A tryptophan sits in the middle of a largely helical site on this target, the C-terminal domain of a TetR family transcriptional regulator from Erwiniaceae. A 93-residue minibinder lays its strands across those helices. Every structure and effect on binding here is a model's prediction, presumably reasonable but never measured.

Target: MCRFAPARQYHFRCPALSTLAARLAPLLWARQWVEIMAESARNPALQQTFIASDIAMRQGIAEIIAQGIVAGEFRHDINTDGMTIMLFALVDGLTGRKAINKDFSVEPDLPAFRDTLRRLLC

Starting binder: SVTEKKRTERFLSADGKKTITVKITVFRYPDGDVSVFILVYVDGRIVAVAFIPVDNPDDFDKIHNGEALRIRRVDNTLEIIVGDKKKVIPLPQ

A model of the two together, with the target as the first chain:
């Protein structure tokens, strides 16, 4: 019997965890994001646009978490707002380290990153 | 994996004395959703950031090539239009 390897499209179904990891990936603009955070602390005009963008990004992540709970992919007892804050803190820390160390690699499919998300949400 | 496309647009300030640089990144996620991340610089200094989720993910290429994302300077503001969403960013004098 011939064995067929699964096609890429059979694996493109993205459970809520994979979607969440991919949505956090834009923060991998490490140098620019660190620059924005630092300048926002002392520049009220930039601060306003940063806060608006931060709220929009957190809302998007919260929606993915909520959808994962409804789908039974994430545990029911998640404080969605609190978890969202903690996930952004994690990614900001990773982004900060990448901005300083060019050899520090952070990708949405990094096994340790995905395993950490799984342990927090499942 | 996430697919990204980038471009840069430039404008003059209302008085013609400063350069406004707009760096645009369009993301397509594995689930097909699209978002736009925008950085605005005036004379090399970051002045604004915008993150815009896109309701119609089929527009990824149109957003990147400028057909479904339009940016214009109106007096001392920058107007960013993506589909039916509009962001207005004040620019420094």
């Amino acid at each position: 019997m011939c064995r067929f390897a699964p096609a890429r499209q059979y694996h493109f179904r993205c459970p809520a965890l994979s979607t969440l990891a991919a949505r956090l990936a834009p923060l991998l603009w490490a140098r620019q994001w660190v620059e924005i955070m630092a300048e926002s602390a002392r520049n009220p005009a930039l601060q306003q646009t940063f806060i608006a963008s931060d709220i929009a990004m957190r809302q998007g992540i919260a929606e993915i978490i909520a959808q994962g709970i409804v789908a039974g992919e994430f545990r029911h007892d998640i404080n969605t707002d609190g978890m969202t804050i903690m996930l952004f803190a994690l990614v900001d820390g990773l982004t900060g380290r990448k901005a300083i160390n060019k050899d520090f690699s952070v990708e949405p499919d990094l096994p340790a990153f995905r395993d950490t998300l799984r342990r927090l949400l499942c | 994996s996430v697919t990204e496309k980038k471009r840069t647009e430039r404008f003059l300030s209302a008085d013609g004395k400063k350069t406004i640089t707009v760096k645009i990144t369009v993301f397509r996620y594995p689930d097909g959703d699209v978002s736009v991340f925008i950085l605005v610089y005036v004379d090399g200094r970051i002045v604004a950031v915008a993150f815009i989720p896109v309701d119609n993910p089929d527009d990824f290429d149109k957003i990147h090539n400028g057909e479904a994302l339009r940016i214009r300077r109106v007096d001392n503001t920058l107007e960013i239009i993506v589909g039916d969403k509009k962001k207005v960013i004040p620019l420094p004098q």

Each mutant is built on the incumbent, the best design so far, and compared with it. Substituted residues are always the binder's, and the residues they touch are the target's.

Q: Binder Phe27 rests on target Pro26, and binder Ile46 on Glu35, Ile36, Glu39 and Leu46. True or false: Phe27 to Pro with Ile46 to Phe would boost affinity.

A: False; predicted affinity falls sharply, and no reliable placement emerges. Proline may disrupt its strand, or phenylalanine may crowd the target.

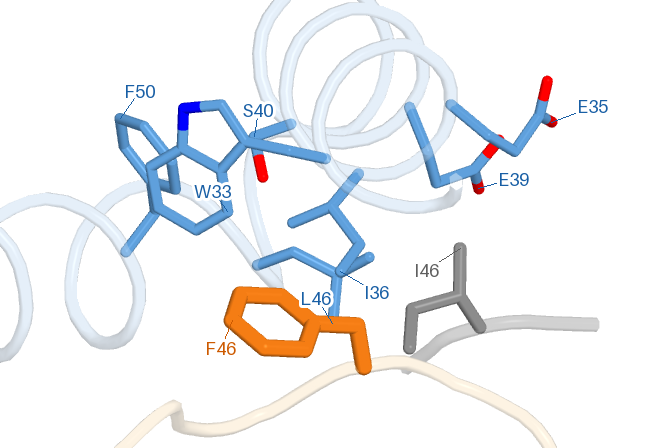
Ile46 to Phe near target Ile36 and Leu46, with the old side chain gray, the new orange and target residues blue. These views use one predicted model apiece and draw its polar contacts as dashes; the text follows the consensus of the predictions, so the two can differ.

Q: Binder Thr3 has no lasting contact, and Phe27 lies on Pro26. Is Thr3 to Glu with Phe27 to Tyr worth pursuing?

A: Yes, it is predicted to bind better and becomes the incumbent. Tyrosine keeps a ring on Pro26 and glutamate stays unengaged, so the contacts leave the gain unexplained.

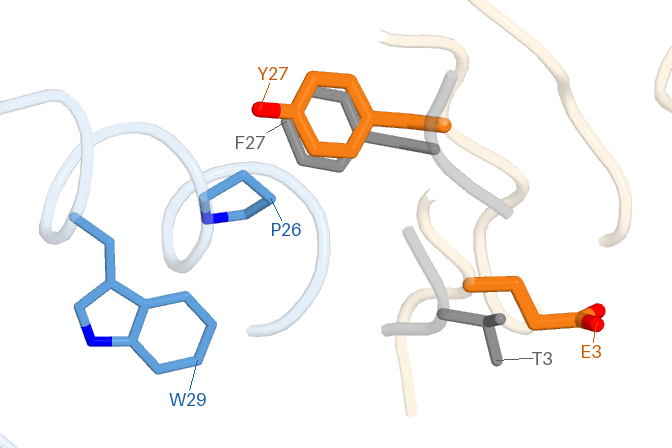
Phe27 to Tyr and Thr3 to Glu, with target Pro26 and Trp29.

Q: Binder Val47 grazes Ala45, Leu46 and Thr49, while Ala48 sits against Thr49. How would you categorise Val47 to Ala with Ala48 to Met?

A: Affinity-reducing, by prediction. Alanine brushes only Leu46, and methionine finds nothing beyond Thr49, so its extra length may be wasted.

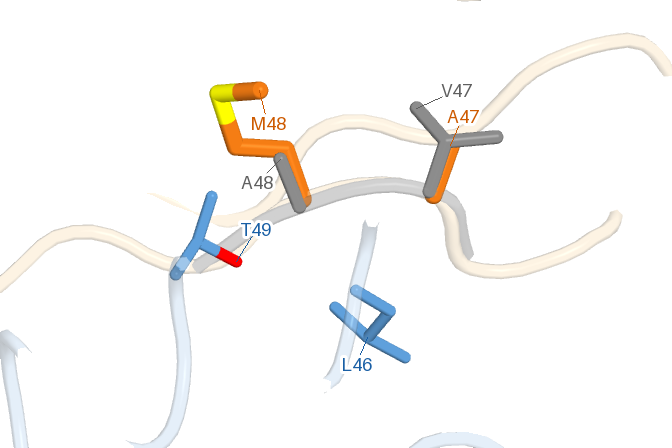
Ala48 to Met and Val47 to Ala, with target Leu46 and Thr49.

Q: Binder Ile46 nestles against Ile36, Leu46 and two glutamates, and Ala48 against Thr49. Should Ile46 to Asn with Ala48 to Leu strengthen or weaken binding?

A: It is predicted to weaken it greatly, leaving no dependable pose. A polar amide probably suits that greasy patch poorly, though leucine may share the blame.

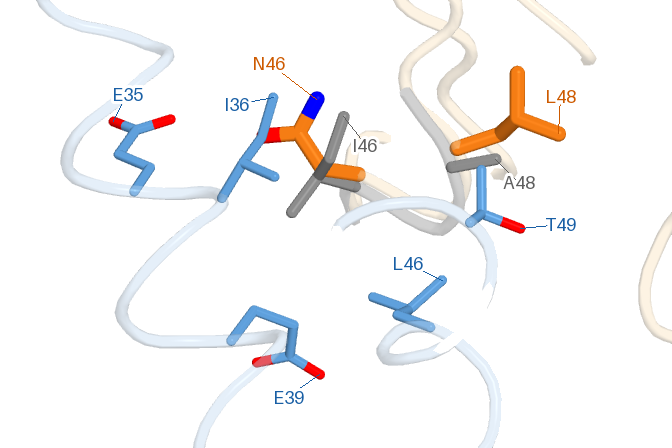
Ile46 to Asn and Ala48 to Leu, with target Ile36, Leu46 and Thr49.

Q: Binder Leu39 touches Gln32; Phe51 covers Ser53, Ala56 and Met57, with a backbone hydrogen bond to Ser53. Can I order Leu39 to Phe with Phe51 to Tyr without losing binding?

A: Yes, predicted binding improves, and both carry forward. Tyr51 keeps the same partners, while Phe39 adds Trp33 and Ile36. Its broader ring plausibly fills space along that helix, though neither substitution is tested alone.

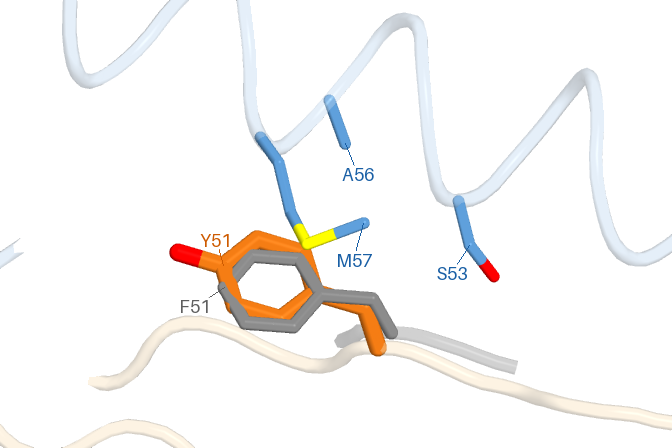
Phe51 to Tyr, with target Ser53, Ala56 and Met57.

Q: Binder Lys23 and Thr25, on the second strand, have no regular partners. True or false: Lys23 to Tyr with Thr25 to Asn would raise affinity.

A: True, computed affinity rises, making this the incumbent. Both only skim Gln32, and Asn25 also Ala30. Elsewhere, binder Val2 gains Ala25 and Trp29, Glu4 gains Trp29, and Phe37 loses Leu27, so the benefit may be indirect.

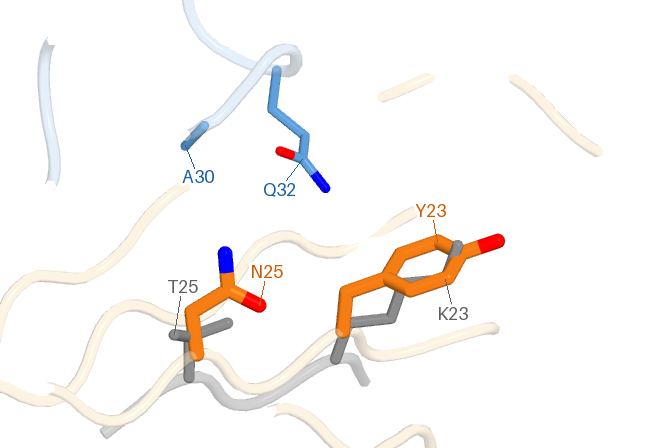
Thr25 to Asn and Lys23 to Tyr, with target Ala30 and Gln32.

Q: Binder Tyr29 spans Ala22, Arg23 and Pro26; Val49 meets Trp33, Ile36, Thr49 and Phe50. Does Tyr29 to Val with Val49 to Ile merit pursuing?

A: No, modelled binding is much worse. Val29 reaches only Ala22, and Ile49 trades Trp33 for Ser53. Binder Phe39 loses Ala30 and Trp33, and Asp31 its salt bridge to Arg23, suggesting a widely disturbed fit.

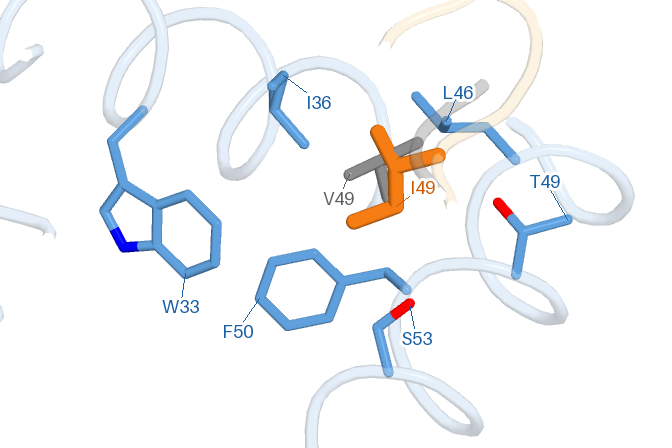
Val49 to Ile, with target Trp33, Ile36, Phe50 and Ser53.

Q: Binder Phe39 contacts Ala30, Gln32, Trp33 and Ile36; Tyr41 lies along Gln32 and hydrogen-bonds to Glu35. Is Phe39 to Leu with Tyr41 to Thr affinity-enhancing, reducing or neutral?

A: Strongly affinity-reducing in the model. Leucine retains only Ile36, threonine disengages, and binder Val2 and Glu4 leave Trp29. Both replacements seem too short.

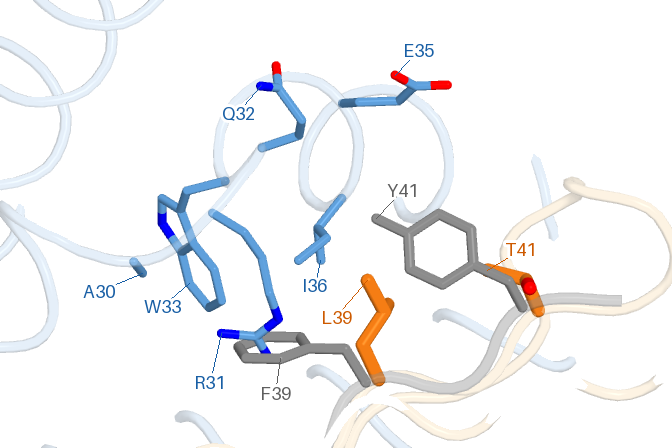
Phe39 to Leu and Tyr41 to Thr, with target Gln32, Trp33, Glu35 and Ile36.

Q: Binder Glu4 leans on Trp29, and Val47 skirts Asn43, Ala45, Leu46 and Thr49. Will Glu4 to Trp with Val47 to Ile strengthen or weaken binding?

A: A large weakening is predicted. The binder docks differently, with Trp4 on Asn43, Ala45 and Leu46, and the Ile47 backbone bonded to Arg23. Tryptophan's bulk may not fit the original arrangement.

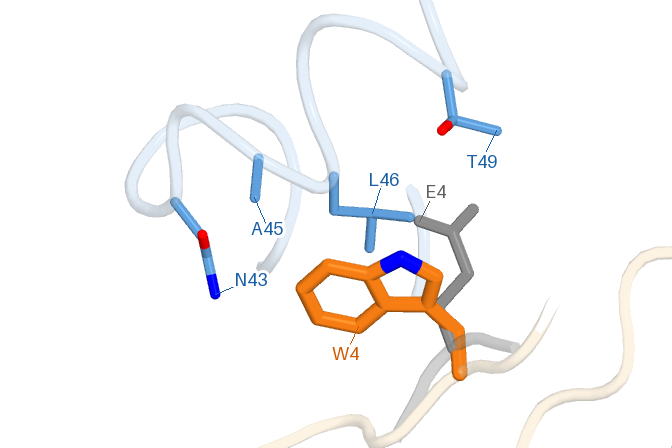
Glu4 to Trp, old binder overlaid, with target Asn43, Ala45 and Leu46.

Q: Binder Phe39 covers the helix around Trp33, and Ala48 adjoins Thr49. Can I safely order Phe39 to Met with Ala48 to Leu?

A: No, predicted binding drops steeply. Met39 keeps only Gln32 and Ile36, Leu48 stays on Thr49, and the binder's first residues release Trp29. A flexible chain probably cannot replace the flat ring.

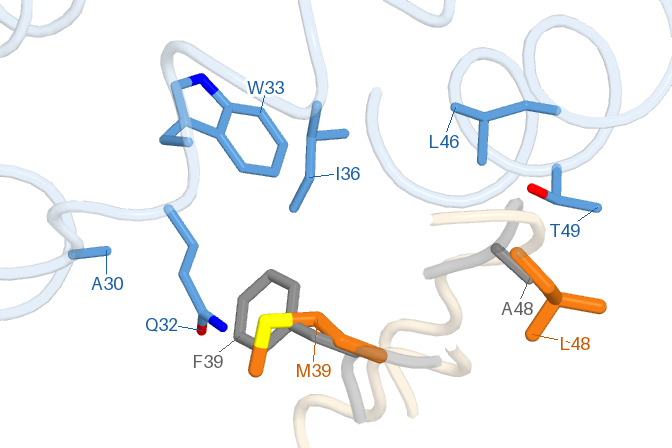
Phe39 to Met and Ala48 to Leu, with target Trp33, Ile36 and Thr49.

Q: Binder Asn25 brushes Ala30 and Gln32; Tyr29 rests on Ala22, Arg23 and Pro26. True or false: Asn25 to His with Tyr29 to Phe would boost affinity.

A: False; expected affinity plunges. In a different pose, Phe29 meets Gln32, Glu35 and Ile36, while His25 grazes Thr49 and Ser53. The contacts don't reveal why such modest substitutions move the binder.

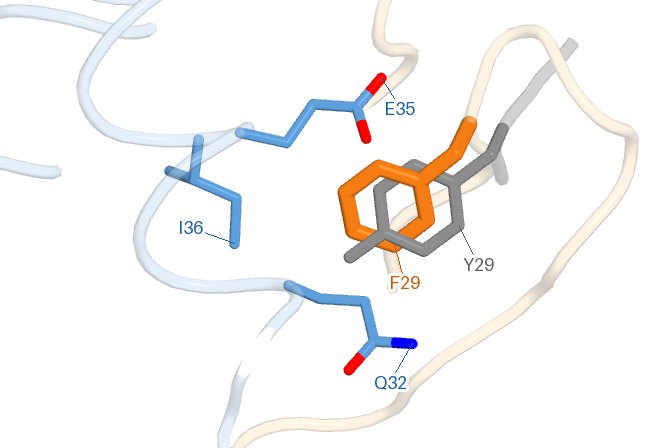
Tyr29 to Phe, old binder overlaid, with target Gln32, Glu35 and Ile36.

Q: Binder Phe39 presses on Trp33 and its neighbours, and Tyr51 on Ser53, Ala56 and Met57. Is Phe39 to Leu with Tyr51 to Met worth pursuing?

A: No, it is predicted to bind far worse. Met51 keeps Ala56 and Met57 and holds Ser53 by a backbone bond. Leu39 misses Ala30 and Trp33, and binder Val2 and Glu4 again leave Trp29, which points toward the missing phenylalanine.

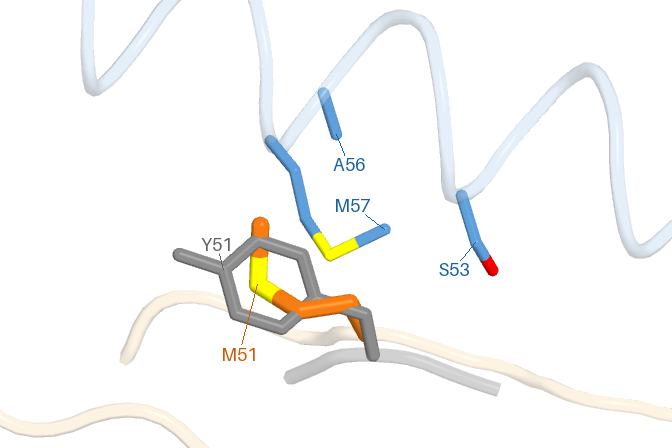
Tyr51 to Met, with target Ser53, Ala56 and Met57.

Q: Binder Val47 lightly meets the stretch from Asn43 to Thr49, and Ala48 touches Thr49. How would you categorise Val47 to Met with Ala48 to Glu?

A: Affinity-reducing, as computed. Met47 skims Asn43 and Leu46. Glu48 hydrogen-bonds to Thr49, but binder Val49 loses its backbone bond to that residue, perhaps a poor exchange.

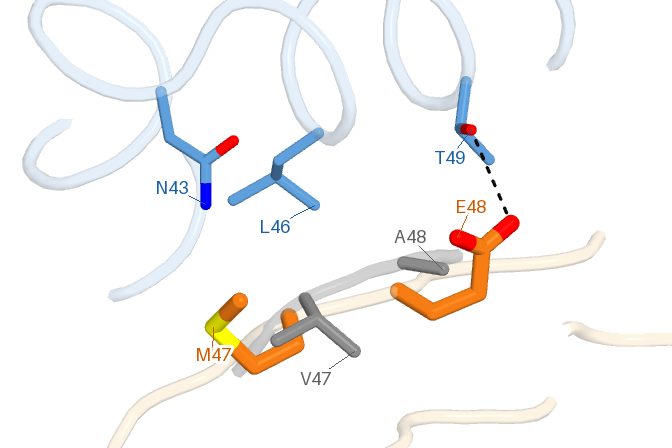
Ala48 to Glu and Val47 to Met, with target Asn43, Leu46 and Thr49.

Q: Binder Asp31, in a loop, forms a salt bridge with Arg23, and Val47 grazes the Leu46 region. Does Asp31 to Gln with Val47 to Ile strengthen or weaken binding?

A: Neither; predicted binding stays about level, and the incumbent remains. Gln31 hydrogen-bonds to Thr19, possibly offsetting the lost bridge, while Ile47 remains peripheral.

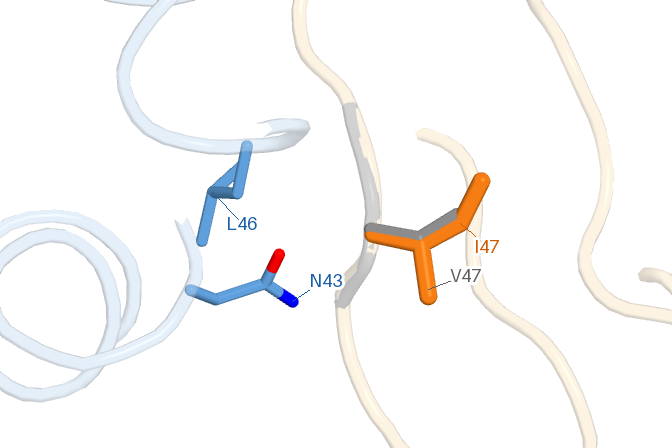
Val47 to Ile, with target Asn43 and Leu46.

Q: Binder Asp33 also pairs with Arg23, and Tyr51 covers Ser53, Ala56 and Met57. Can I order Asp33 to Ser with Tyr51 to Arg without worry?

A: No, predicted binding falls a long way. The pose changes, Ser33 goes unpartnered, and Arg51 pairs with Glu35. Losing one charge pair and putting charge on a mostly nonpolar patch could both contribute.

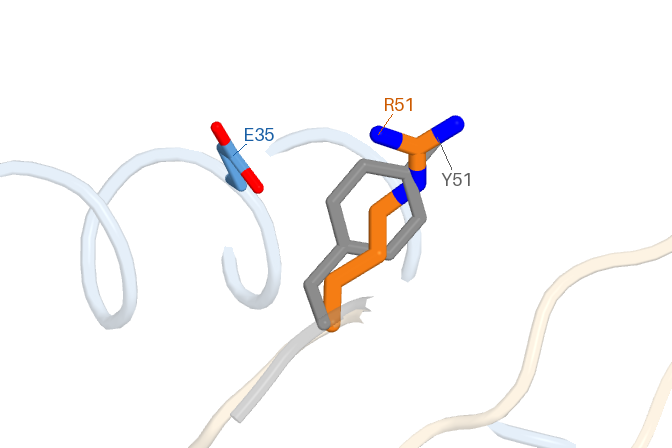
Tyr51 to Arg, old binder overlaid, with target Glu35.

Q: Binder Asn25 skims Ala30 and Gln32, and loop residue Pro30 touches Ala22. True or false: Asn25 to Asp with Pro30 to Met would raise affinity.

A: False; modelled affinity holds roughly steady, and neither is kept. Asp25 still brushes Ala30, while Met30 leaves Ala22, a contact that appears dispensable.

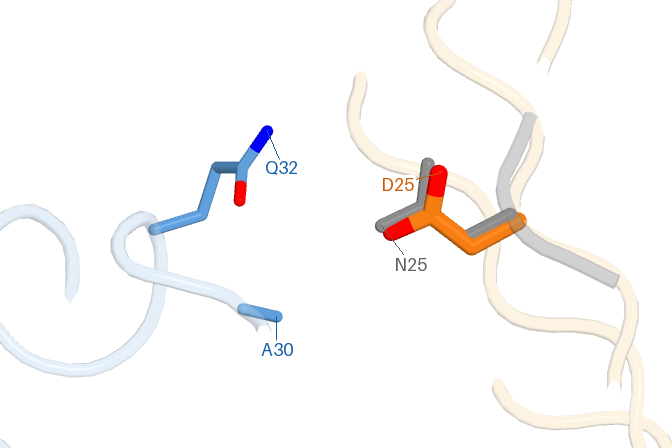
Asn25 to Asp, with target Ala30 and Gln32.

Q: Binder Val2 tucks against Ala22, Ala25 and Trp29, and Tyr51 against Ser53, Ala56 and Met57. Does Val2 to Tyr with Tyr51 to Trp deserve pursuit?

A: No, computed binding is much poorer. Tyr2 shifts to Ala25, Pro26 and Pro108, Trp51 holds Ser53 only by a backbone bond, and binder Phe39 loses Ala30. Either ring may be oversized.

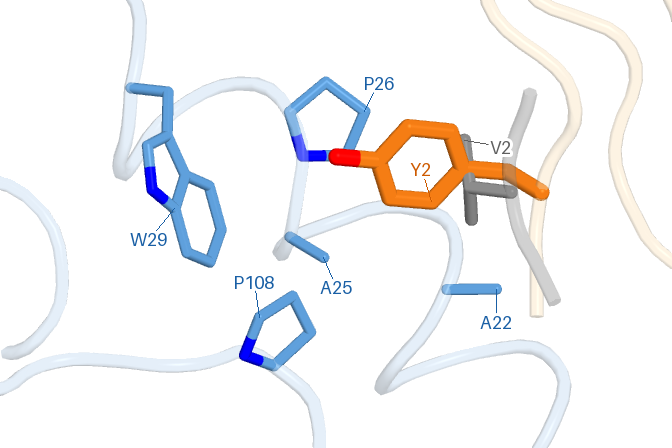
Val2 to Tyr, with target Ala25, Pro26, Trp29 and Pro108.

Q: Binder Phe39 lies on Ala30, Gln32, Trp33 and Ile36; Ile46 on Gln32, Glu35, Ile36, Glu39 and Leu46. How would you categorise Phe39 to Leu with Ile46 to Leu?

A: Heavily affinity-reducing, by prediction. Position 39 keeps only Gln32 and Ile36, position 46 only Ile36 and Leu46, and binder Val2 and Glu4 slip off Trp29. Shape seems to matter beyond greasiness.

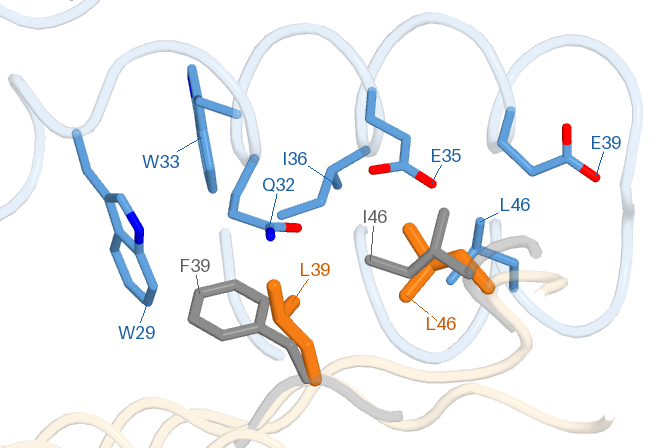
Ile46 to Leu and Phe39 to Leu, with target Trp33, Ile36 and Leu46.

Q: Binder Ile46 fits between target Ile36 and Leu46, and Ala48 abuts Thr49. Should Ile46 to Phe with Ala48 to Val strengthen or weaken binding?

A: It is predicted to weaken it severely, with no trustworthy pose. Both mutants carrying Phe46 end this way, suggesting a poor fit for the ring, although each has a second substitution.

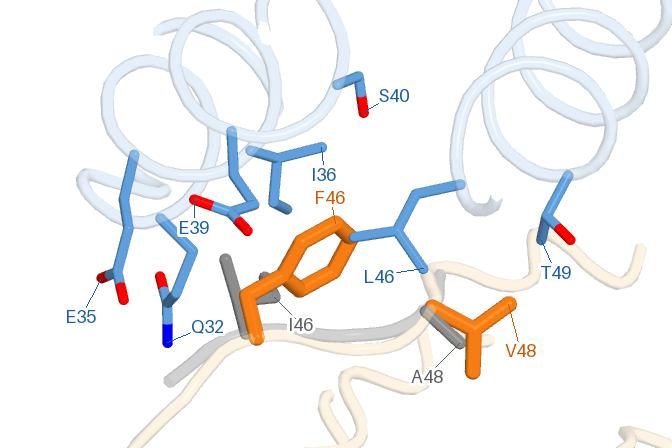
Ile46 to Phe and Ala48 to Val, with target Ile36, Leu46 and Thr49.

The best design is the sixth mutant, carrying Thr3 to Glu, Lys23 to Tyr, Thr25 to Asn, Phe27 to Tyr, Leu39 to Phe and Phe51 to Tyr. Its interface is confidently modelled, and its predicted binding far exceeds the starting binder's.

Final binder: SVEEKKRTERFLSADGKKTITVYINVYRYPDGDVSVFIFVYVDGRIVAVAYIPVDNPDDFDKIHNGEALRIRRVDNTLEIIVGDKKKVIPLPQ

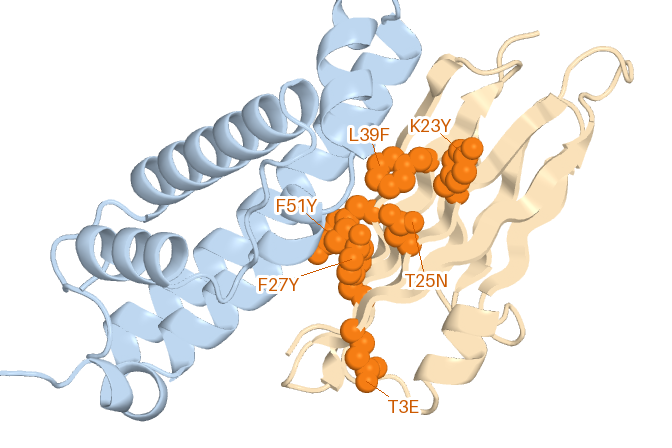
The final complex, target pale blue and binder pale orange, with side chains that differ from the start as orange spheres.

Since substitutions come in pairs, lessons about single positions are inferences. The predictions favor a nonpolar core on the binder: Phe39 against target Trp33 and Ile36, Ile46 against Ile36 and Leu46, and Val49 against Trp33 and Phe50, its backbone bonded to Thr49. Around it they favor binder tyrosines, with 27 and 29 on target Pro26, 41 bonded to Glu35, and 51 on Ala56 and Met57. Binder Val2 and Glu4 cover target Trp29, Asp33 pairs with Arg23, and Arg45 with Glu39, while Pro30 and Asp31 appear replaceable.

On the binder, the predictions argue against losing the ring at 39, replacing isoleucine at 46, enlarging alanine at 48, placing bulky aromatics at 2 or 4, or exchanging the tyrosines at 29 and 51.